# Fitting a minibinder to a polar site on a DUF1956 protein

Charged and polar side chains are already well served by water, so a binder must offer them something worth the exchange. That is the problem at this site on a DUF1956 domain-containing protein from Alphaproteobacteria, where arginines mix with acids, amides and a few nonpolar groups.

Target sequence: MNETKPSPRDKRPERGDATRDRLLAAAIDVFGRYGFDATTTRALADAAEVNLQAIGYHFGGKEGLYLAAADHIAQSVASHVGTVRDRLEERIAQAAGADGGLSTADAEAMLGDILAALAGLFTSRQSEAWVRFMVREQMAPTEAFERVYTNAMKPILEVVGRLVGHLLDEEPASEHVRLRALSLVGGLLVLRVAQGAVEAHLGWKTFGTRETDAVQHLARELAASVVRERARP

Starting binder, a helical design of 77 residues: MTELEELKEIAKKIASIFYGDENESEFLEQIDDREDNIDFIIENLYESLDYLLDISDDKEYVEKLYDELDAIAEKYS

Co-folded model of the target and the binder:
């Protein structure tokens, strides 16, 4: 008798996944701009345009949301460059089983591929908030840094280090090779971090197709420079 | 009692169950800051009840709050 027409609640669309995604995006941006301590759950909810209770429900609070934001960054980085990294790992394993091993030309090309993929990531629009969050985290590391390092940064640096070590005929675990790997990746990352210097020195306000292509070309030149250093006495 | 006053009473009932005393003021302030947008308040309260329905042991009480909110939403629409 009381069931002849639907209630207003029956007409509402489901919103759970969209709310979670909006919170993660807002969290990366807001925490990157203001840091953990200065950010309130109310500021996060307002920025995401969501119910305040969503933070507690989906993430267990501000602390849970912060770590989830770090996990999201790690997953996004892995998604962007992980396919290239995994393909290179497979090629390296195949070369180890073949006569002659990994050639210098193949190792240079592979190093160029991963560095160009990183250049594409660091010049992408979506990486701007990720980098801001991570610069803050590197200055005062927490569990969030450990998650991103372990799940995204370390696997990438290890592939770069193996290729650099091969090209230099040095152990990948040596301090020199590890420093070179950090320098190669850092040299590309700095273009996203140092936006003021990039605009002042290069005149680049954004990374459009032309600017991204230039950075990817630089990435391949950096790979080639490792080979030329090896060839010198 | 106005629709806004009725919505705020429902908000108080939700806040006392879901957050306890520590979070009640922040939840109610979010509602107060947007009191010129009744559609926002209604959707906010429905979302809160959706979360409560998922986690509450007293689903009958949550359904009672849904019924109260439905009645106000029908008058407003």
């Amino acid at each position: 008798m009381n069931e002849t027409k639907p209630s207003p609640r029956d007409k509402r669309p489901e919103r759970g996944d969209a709310t979670r995604d909006r919170l993660l995006a807002a969290a990366i941006d807001v925490f990157g701009r203001y840091g953990f301590d200065a950010t309130t759950t109310r500021a996060l909810a307002d920025a995401a345009e969501v119910n305040l209770q969503a933070i507690g429900y989906h993430f267990g609070g501000k602390e849970g949301l912060y770590l989830a934001a770090a996990d999201h960054i790690a997953q996004s980085v892995a998604s962007h460059v992980g396919t290239v990294r995994d393909r290179l790992e497979e090629r390296i394993a195949q070369a180890a089983g073949a006569d002659g091993g990994l050639s210098t030309a193949d190792a240079e090309a592979m190093l160029g591929d991963i560095l160009a993929a990183l250049a594409g990531l660091f010049t992408s629009r979506q990486s701007e908030a990720w980098v801001r969050f991570m610069v803050r985290e590197q200055m005062a590391p927490t569990e969030a840094f450990e998650r991103v390092y372990t799940n995204a940064m370390k696997p990438i640096l290890e592939v770069v280090g193996r290729l650099v070590g091969h090209l230099l005929d040095e152990e990948p675990a040596s301090e020199h090779v590890r420093l070179r790997a950090l320098s190669l990746v850092g040299g590309l990352l700095v273009l996203r971090v140092a936006q003021g210097a990039v605009e002042a020195h290069l005149g680049w306000k954004t990374f459009g197709t032309r600017e991204t292509d230039a950075v990817q070309h630089l990435a391949r030149e950096l790979a080639a420079s490792v080979v030329r250093e090896r060839a010198r006495p | 009692m106005t629709e806004l006053e009725e919505l705020k009473e429902i908000a108080k009932k939700i806040a006392s169950i879901f957050y306890g005393d520590e979070n009640e003021s922040e939840f109610l302030e979010q509602i107060d800051d947007r009191e010129d947008n009744i559609d926002f308040i209604i959707e906010n309260l429905y979302e809160s009840l959706d979360y409560l329905l998922d986690i509450s042991d007293d689903k009958e009480y949550v359904e009672k709050l849904y019924d109260e909110l439905d009645a106000i939403a029908e008058k407003y629409s």

All structures and binding effects described here are computed predictions, not laboratory measurements. Each mutant is built from and compared with the current lead, the best design so far.

## Asp54Leu

Q: Can leucine replace Asp54 in binder helix 3?

A: The result is a predicted loss. Asp54 hydrogen-bonds to and rests against target Tyr57, whereas the mutant cannot be placed reliably. Leucine's inability to make that bond may be the cause.

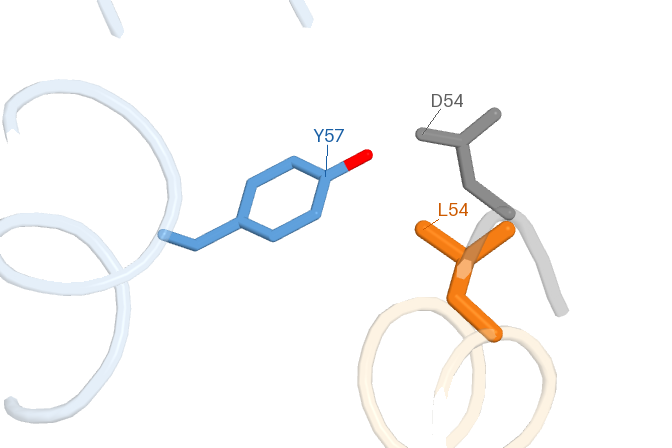
Asp54Leu near target Tyr57, with the old side chain gray, the new one orange and the target blue. Here and below, any dashes link polar atoms that lie close in one sampled model; some don't hold up in repeat predictions, and the text doesn't count them.

## Ser48Leu

Q: What does leucine do in place of Ser48 in binder helix 3?

A: It brings a predicted loss. Serine hydrogen-bonds to target Asn51 and Gln53; with leucine, the binding arrangement is uncertain. There may be too little room for the larger side chain.

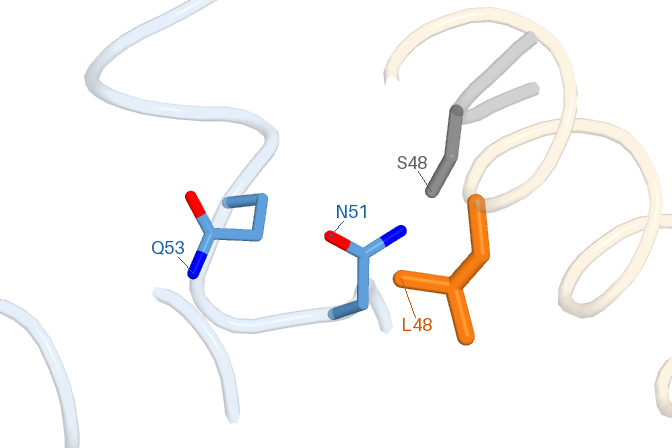
Ser48Leu with target Asn51 and Gln53.

## Phe27Gln

Q: How does glutamine compare with Phe27 in binder helix 2?

A: A loss is predicted. The ring lies against target Gln53, and the mutant has no dependable placement, suggesting that a flexible amide substitutes poorly for aromatic packing.

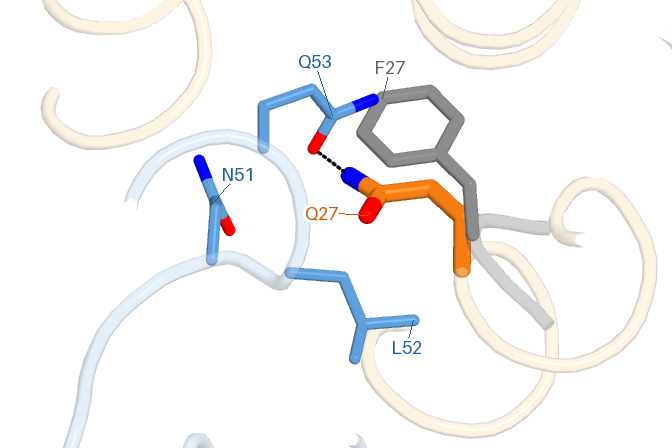
Phe27Gln with target Asn51, Leu52 and Gln53.

## Glu43Asp

Q: Does shortening Glu43 in binder helix 3 to aspartate matter?

A: Predicted binding is about the same, and the current lead stays. Glu43 forms salt bridges with target Arg12 and Arg15. Keeping the charge may suffice, although the mutant's geometry is too uncertain to tell.

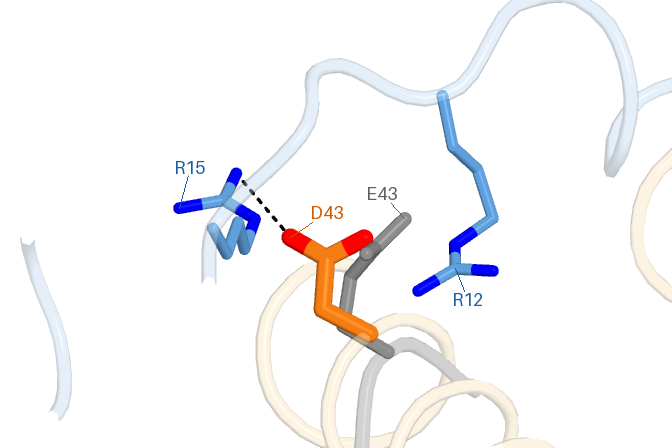
Glu43Asp with target Arg12 and Arg15.

## Glu47Gln

Q: What if Glu47 in binder helix 3 becomes a neutral glutamine?

A: This is a predicted gain, and the mutant becomes the current lead. Glutamate only grazes target Arg12, Arg15 and Asn51. Glutamine settles against Arg15 and Asn51 and hydrogen-bonds to Thr19 and the Asn51 backbone. Its amide can donate hydrogen bonds, which probably outweighs losses elsewhere, including binder Glu43's salt bridge to Arg12.

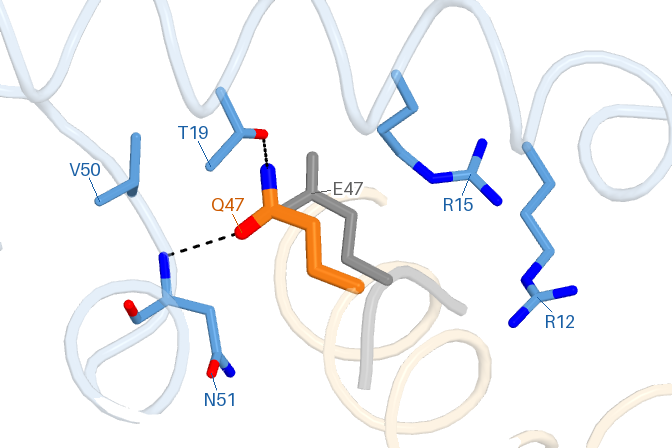
Glu47Gln with target Arg12, Arg15, Thr19, Val50 and Asn51.

## Phe27Glu

Q: How does glutamate fare in place of binder Phe27?

A: The predicted loss is large. Phe27 now merely brushes target Asn51 and Leu52, yet the mutant has no convincing fit. Those faint contacts do not explain the result; the ring may support the binder's own fold.

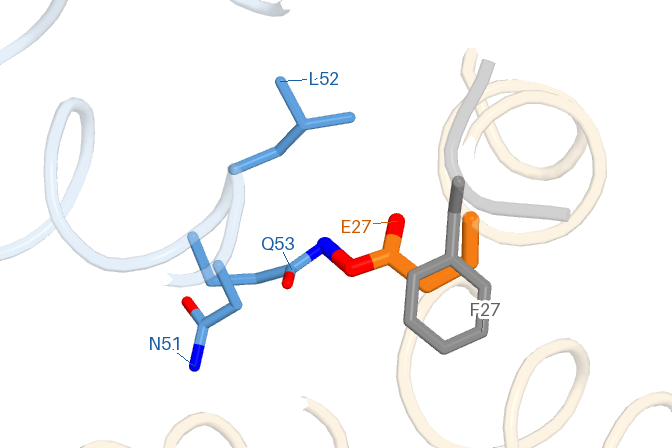
Phe27Glu with target Asn51, Leu52 and Gln53.

## Arg34Lys + Phe40Leu

Q: What follows from pairing Arg34Lys in binder helix 2 with Phe40Leu in helix 3?

A: Together they cause a large predicted loss. Arg34 is barely in reach of target Glu49, while Phe40 packs against it. The mutant's placement is unresolved. Losing the ring could matter, but neither change is isolated.

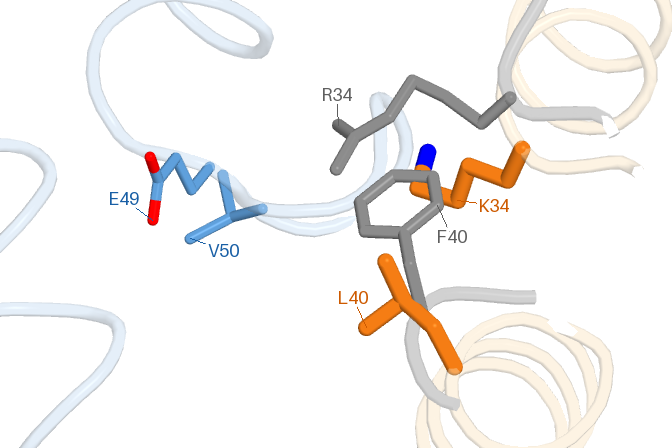
Arg34Lys + Phe40Leu with target Glu49 and Val50.

## Arg34Thr

Q: What happens when binder Arg34 alone becomes threonine?

A: The prediction hardly moves, so arginine stays. Threonine makes no lasting target contact, but arginine's contact with Glu49 is marginal here, so there seems little to lose.

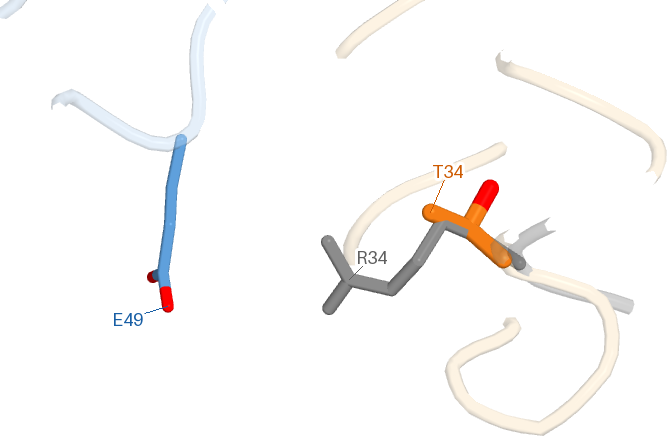
Arg34Thr with target Glu49.

## Gln47Tyr + Tyr66Gln

Q: Can Gln47 in binder helix 3 and Tyr66 in helix 4 trade side chains?

A: A large loss is predicted, and no reliable complex emerges. The swap removes the amide that bonds to target Thr19 and Asn51, along with the ring that lies against Arg9. Either change could be responsible.

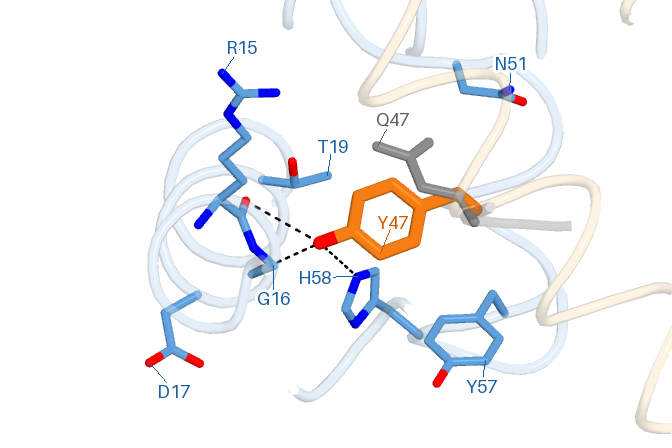
Gln47Tyr with nearby target residues, including Arg15, Thr19, Asn51 and Tyr57.

## Asn23Ile

Q: What does isoleucine offer in place of Asn23 in binder helix 2?

A: The predicted effect is neutral, and the change is not kept. Asparagine skims target Leu52 and isoleucine finds no steady partner, so neither appears to contribute much.

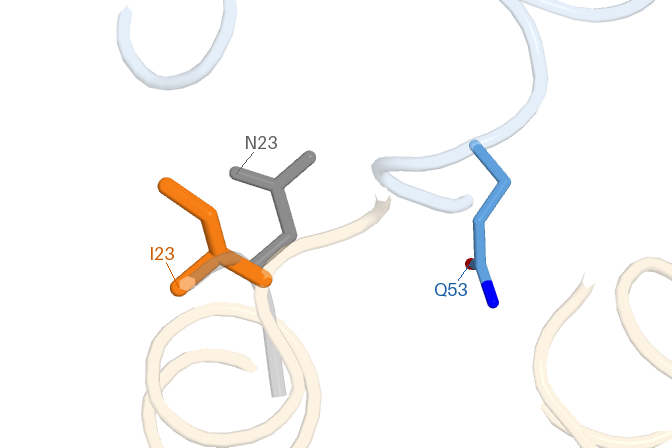
Asn23Ile with target Gln53.

## Tyr51Ile

Q: How does the smaller isoleucine compare with Tyr51 in binder helix 3?

A: It yields a predicted gain and joins the current lead. Tyrosine touches target Asn51, Gln53, Ala54, Tyr57 and His58, hydrogen-bonding to the last. Isoleucine keeps only Gln53 and Tyr57, while binder Ile55 regains packing against Tyr57. Less bulk may let the helix sit better, even though some polar contacts disappear.

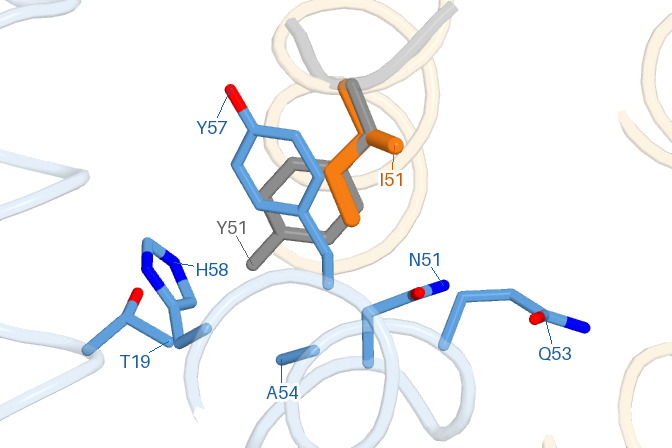
Tyr51Ile with target Thr19, Asn51, Gln53, Ala54, Tyr57 and His58.

## Gln30Asp

Q: Does aspartate suit the place of Gln30 in binder helix 2?

A: It produces a large predicted loss. Gln30 leans on target Arg42 and hydrogen-bonds to Asp46 and the backbones of Val50 and Leu52. The mutant lacks a credible placement. Aspartate is shorter, cannot donate those bonds and may be repelled by Asp46.

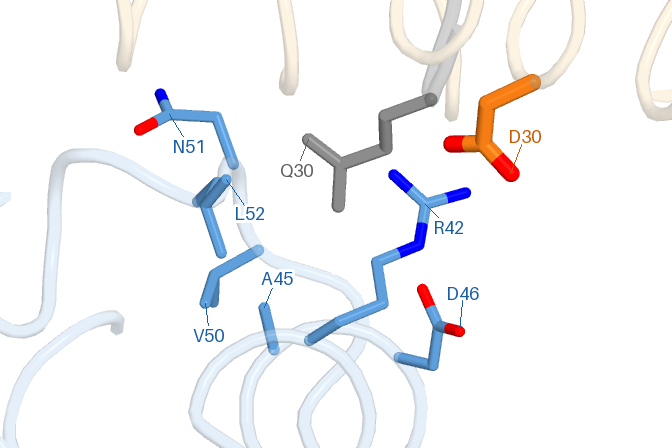
Gln30Asp with nearby target residues, including Arg42, Asp46, Val50 and Leu52.

## Ser48Ala + Ile55Thr

Q: What comes of combining Ser48Ala and Ile55Thr in binder helix 3?

A: The pair gives a predicted gain, and both are carried forward. Alanine gives up serine's hydrogen bond to target Asn51, while threonine preserves packing against Tyr57. Elsewhere, binder Glu29 gains a salt bridge to Arg42, and binder Phe27 and Ile51 meet Asn51 and Ala54, respectively. The interface may be resettling, but neither change can be credited alone.

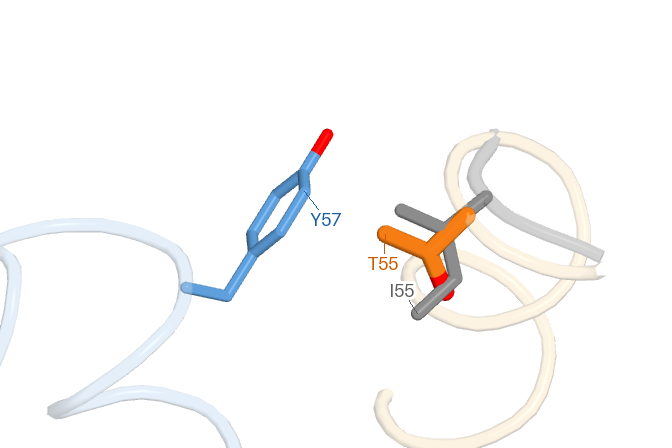
Ile55Thr with target Tyr57.

## Gln47Lys

Q: Can lysine take over from binder Gln47?

A: The outcome is a large predicted loss. Glutamine fits against target Arg15, Val50 and Asn51, bonding to Thr19 and the Asn51 backbone. With lysine, the complex is poorly defined, plausibly because it loses the amide and puts positive charge beside Arg15.

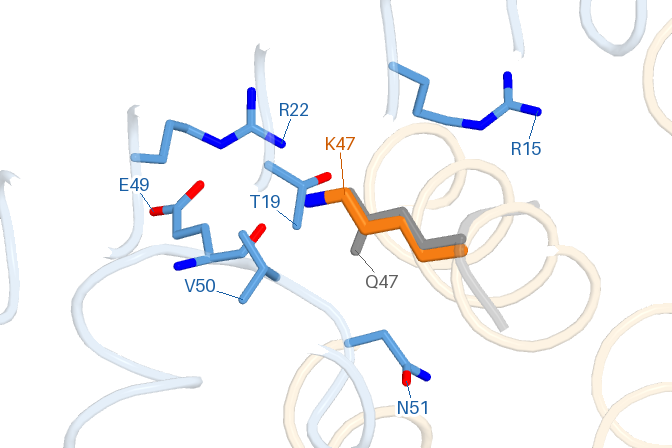
Gln47Lys overlaid on the current lead's pose, near target Arg15, Thr19, Val50 and Asn51.

## Asn23Met

Q: What does methionine do in place of binder Asn23?

A: A gain is predicted, making this the current lead. Asparagine by now rests against target Leu52; methionine lies against Gln53 instead. Binder Tyr19 also engages Gln53 and binder Glu26 pairs with Arg42, although Phe18, Phe27 and Gln30 of the binder give up contacts. A long, flexible chain may reach where branched isoleucine does not.

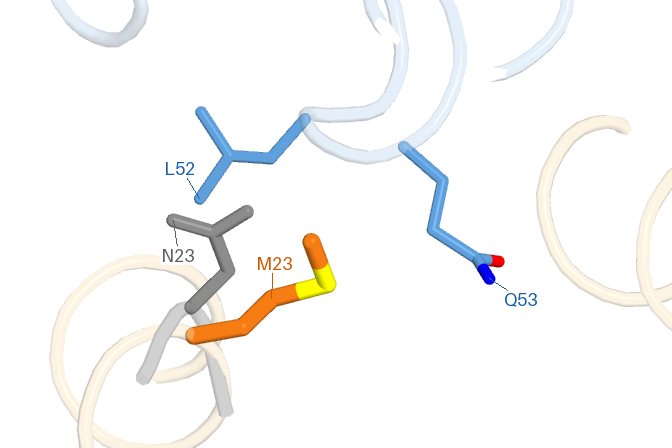
Asn23Met with target Leu52 and Gln53.

## Lys64Glu

Q: Does reversing the charge of Lys64 in binder helix 4 with glutamate matter?

A: Predicted binding is essentially unchanged, so lysine stays. Neither residue holds a target contact, which probably explains the indifference.

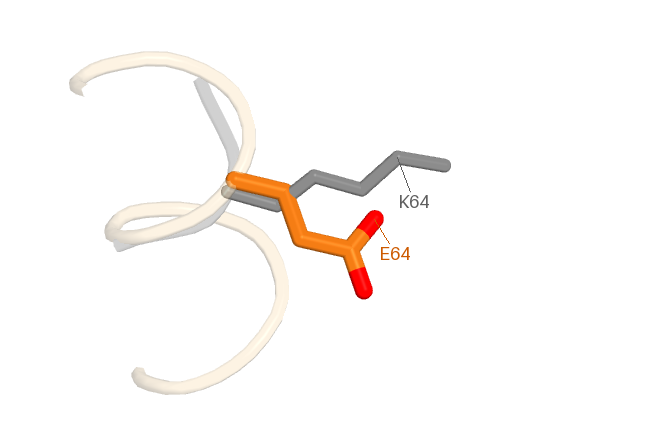
Lys64Glu, with no target residue close enough to draw.

## Phe27Glu

Q: How does Phe27Glu behave in the updated binder?

A: Again there is a large predicted loss, with no trustworthy placement. The ring only grazes target Asn51 and Leu52, so a structural role remains a plausible inference.

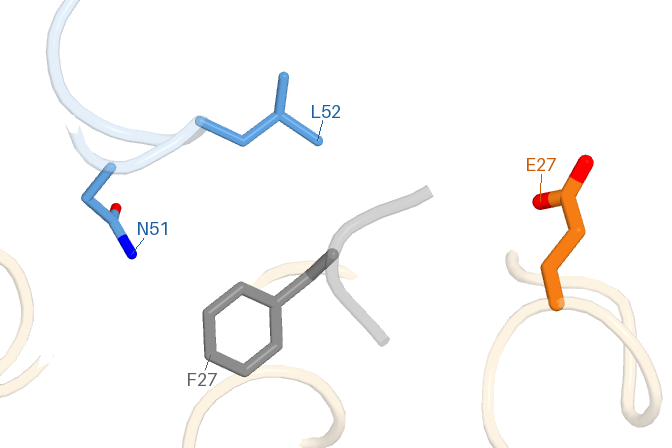
Phe27Glu overlaid on the current lead's pose, near target Asn51 and Leu52.

## What this target wants

The best design carries Asn23Met + Glu47Gln + Ser48Ala + Tyr51Ile + Ile55Thr. It shows a large predicted gain over the start and a confidently modelled interface.

Final sequence: MTELEELKEIAKKIASIFYGDEMESEFLEQIDDREDNIDFIIENLYQALDILLDTSDDKEYVEKLYDELDAIAEKYS

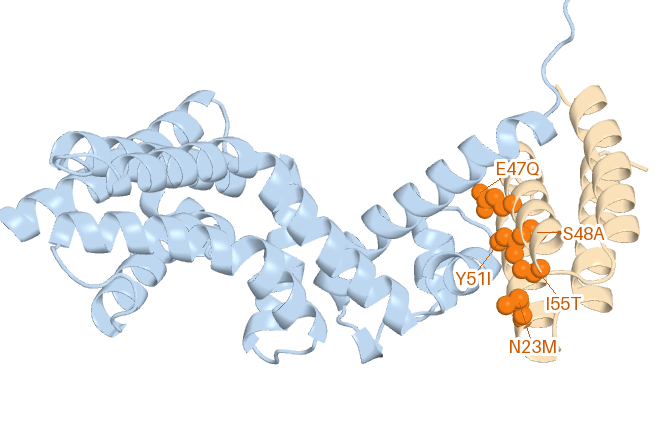
The final complex, with the target pale blue, the binder pale orange and side chains that differ from the start as orange spheres.

The predictions favor neutral amides at the center. Binder Gln30 hydrogen-bonds to target Asp46 and the Val50 backbone, while binder Gln47 bonds to Thr19 and the Asn51 backbone. Around target Gln53 and Tyr57, they favor binder Met23 and Ile51 for packing and Asp54 for hydrogen bonding, with Ala48 and Thr55 supported only as a pair.

Acids meet the surrounding arginines in the model: binder Glu26, Glu29 and Asp33 pair with Arg42, binder Asp50 with Arg15, and binder Glu63, Asp67 and Asp70 with Arg9, although no mutant tests these positions.

On the binder, the predictions argue against charge at 47, aspartate at 30, leucine at 48 or 54, and polar replacements for Phe27, however little it touches the target. They also suggest keeping Phe40 and Tyr66, though that evidence comes only from paired changes.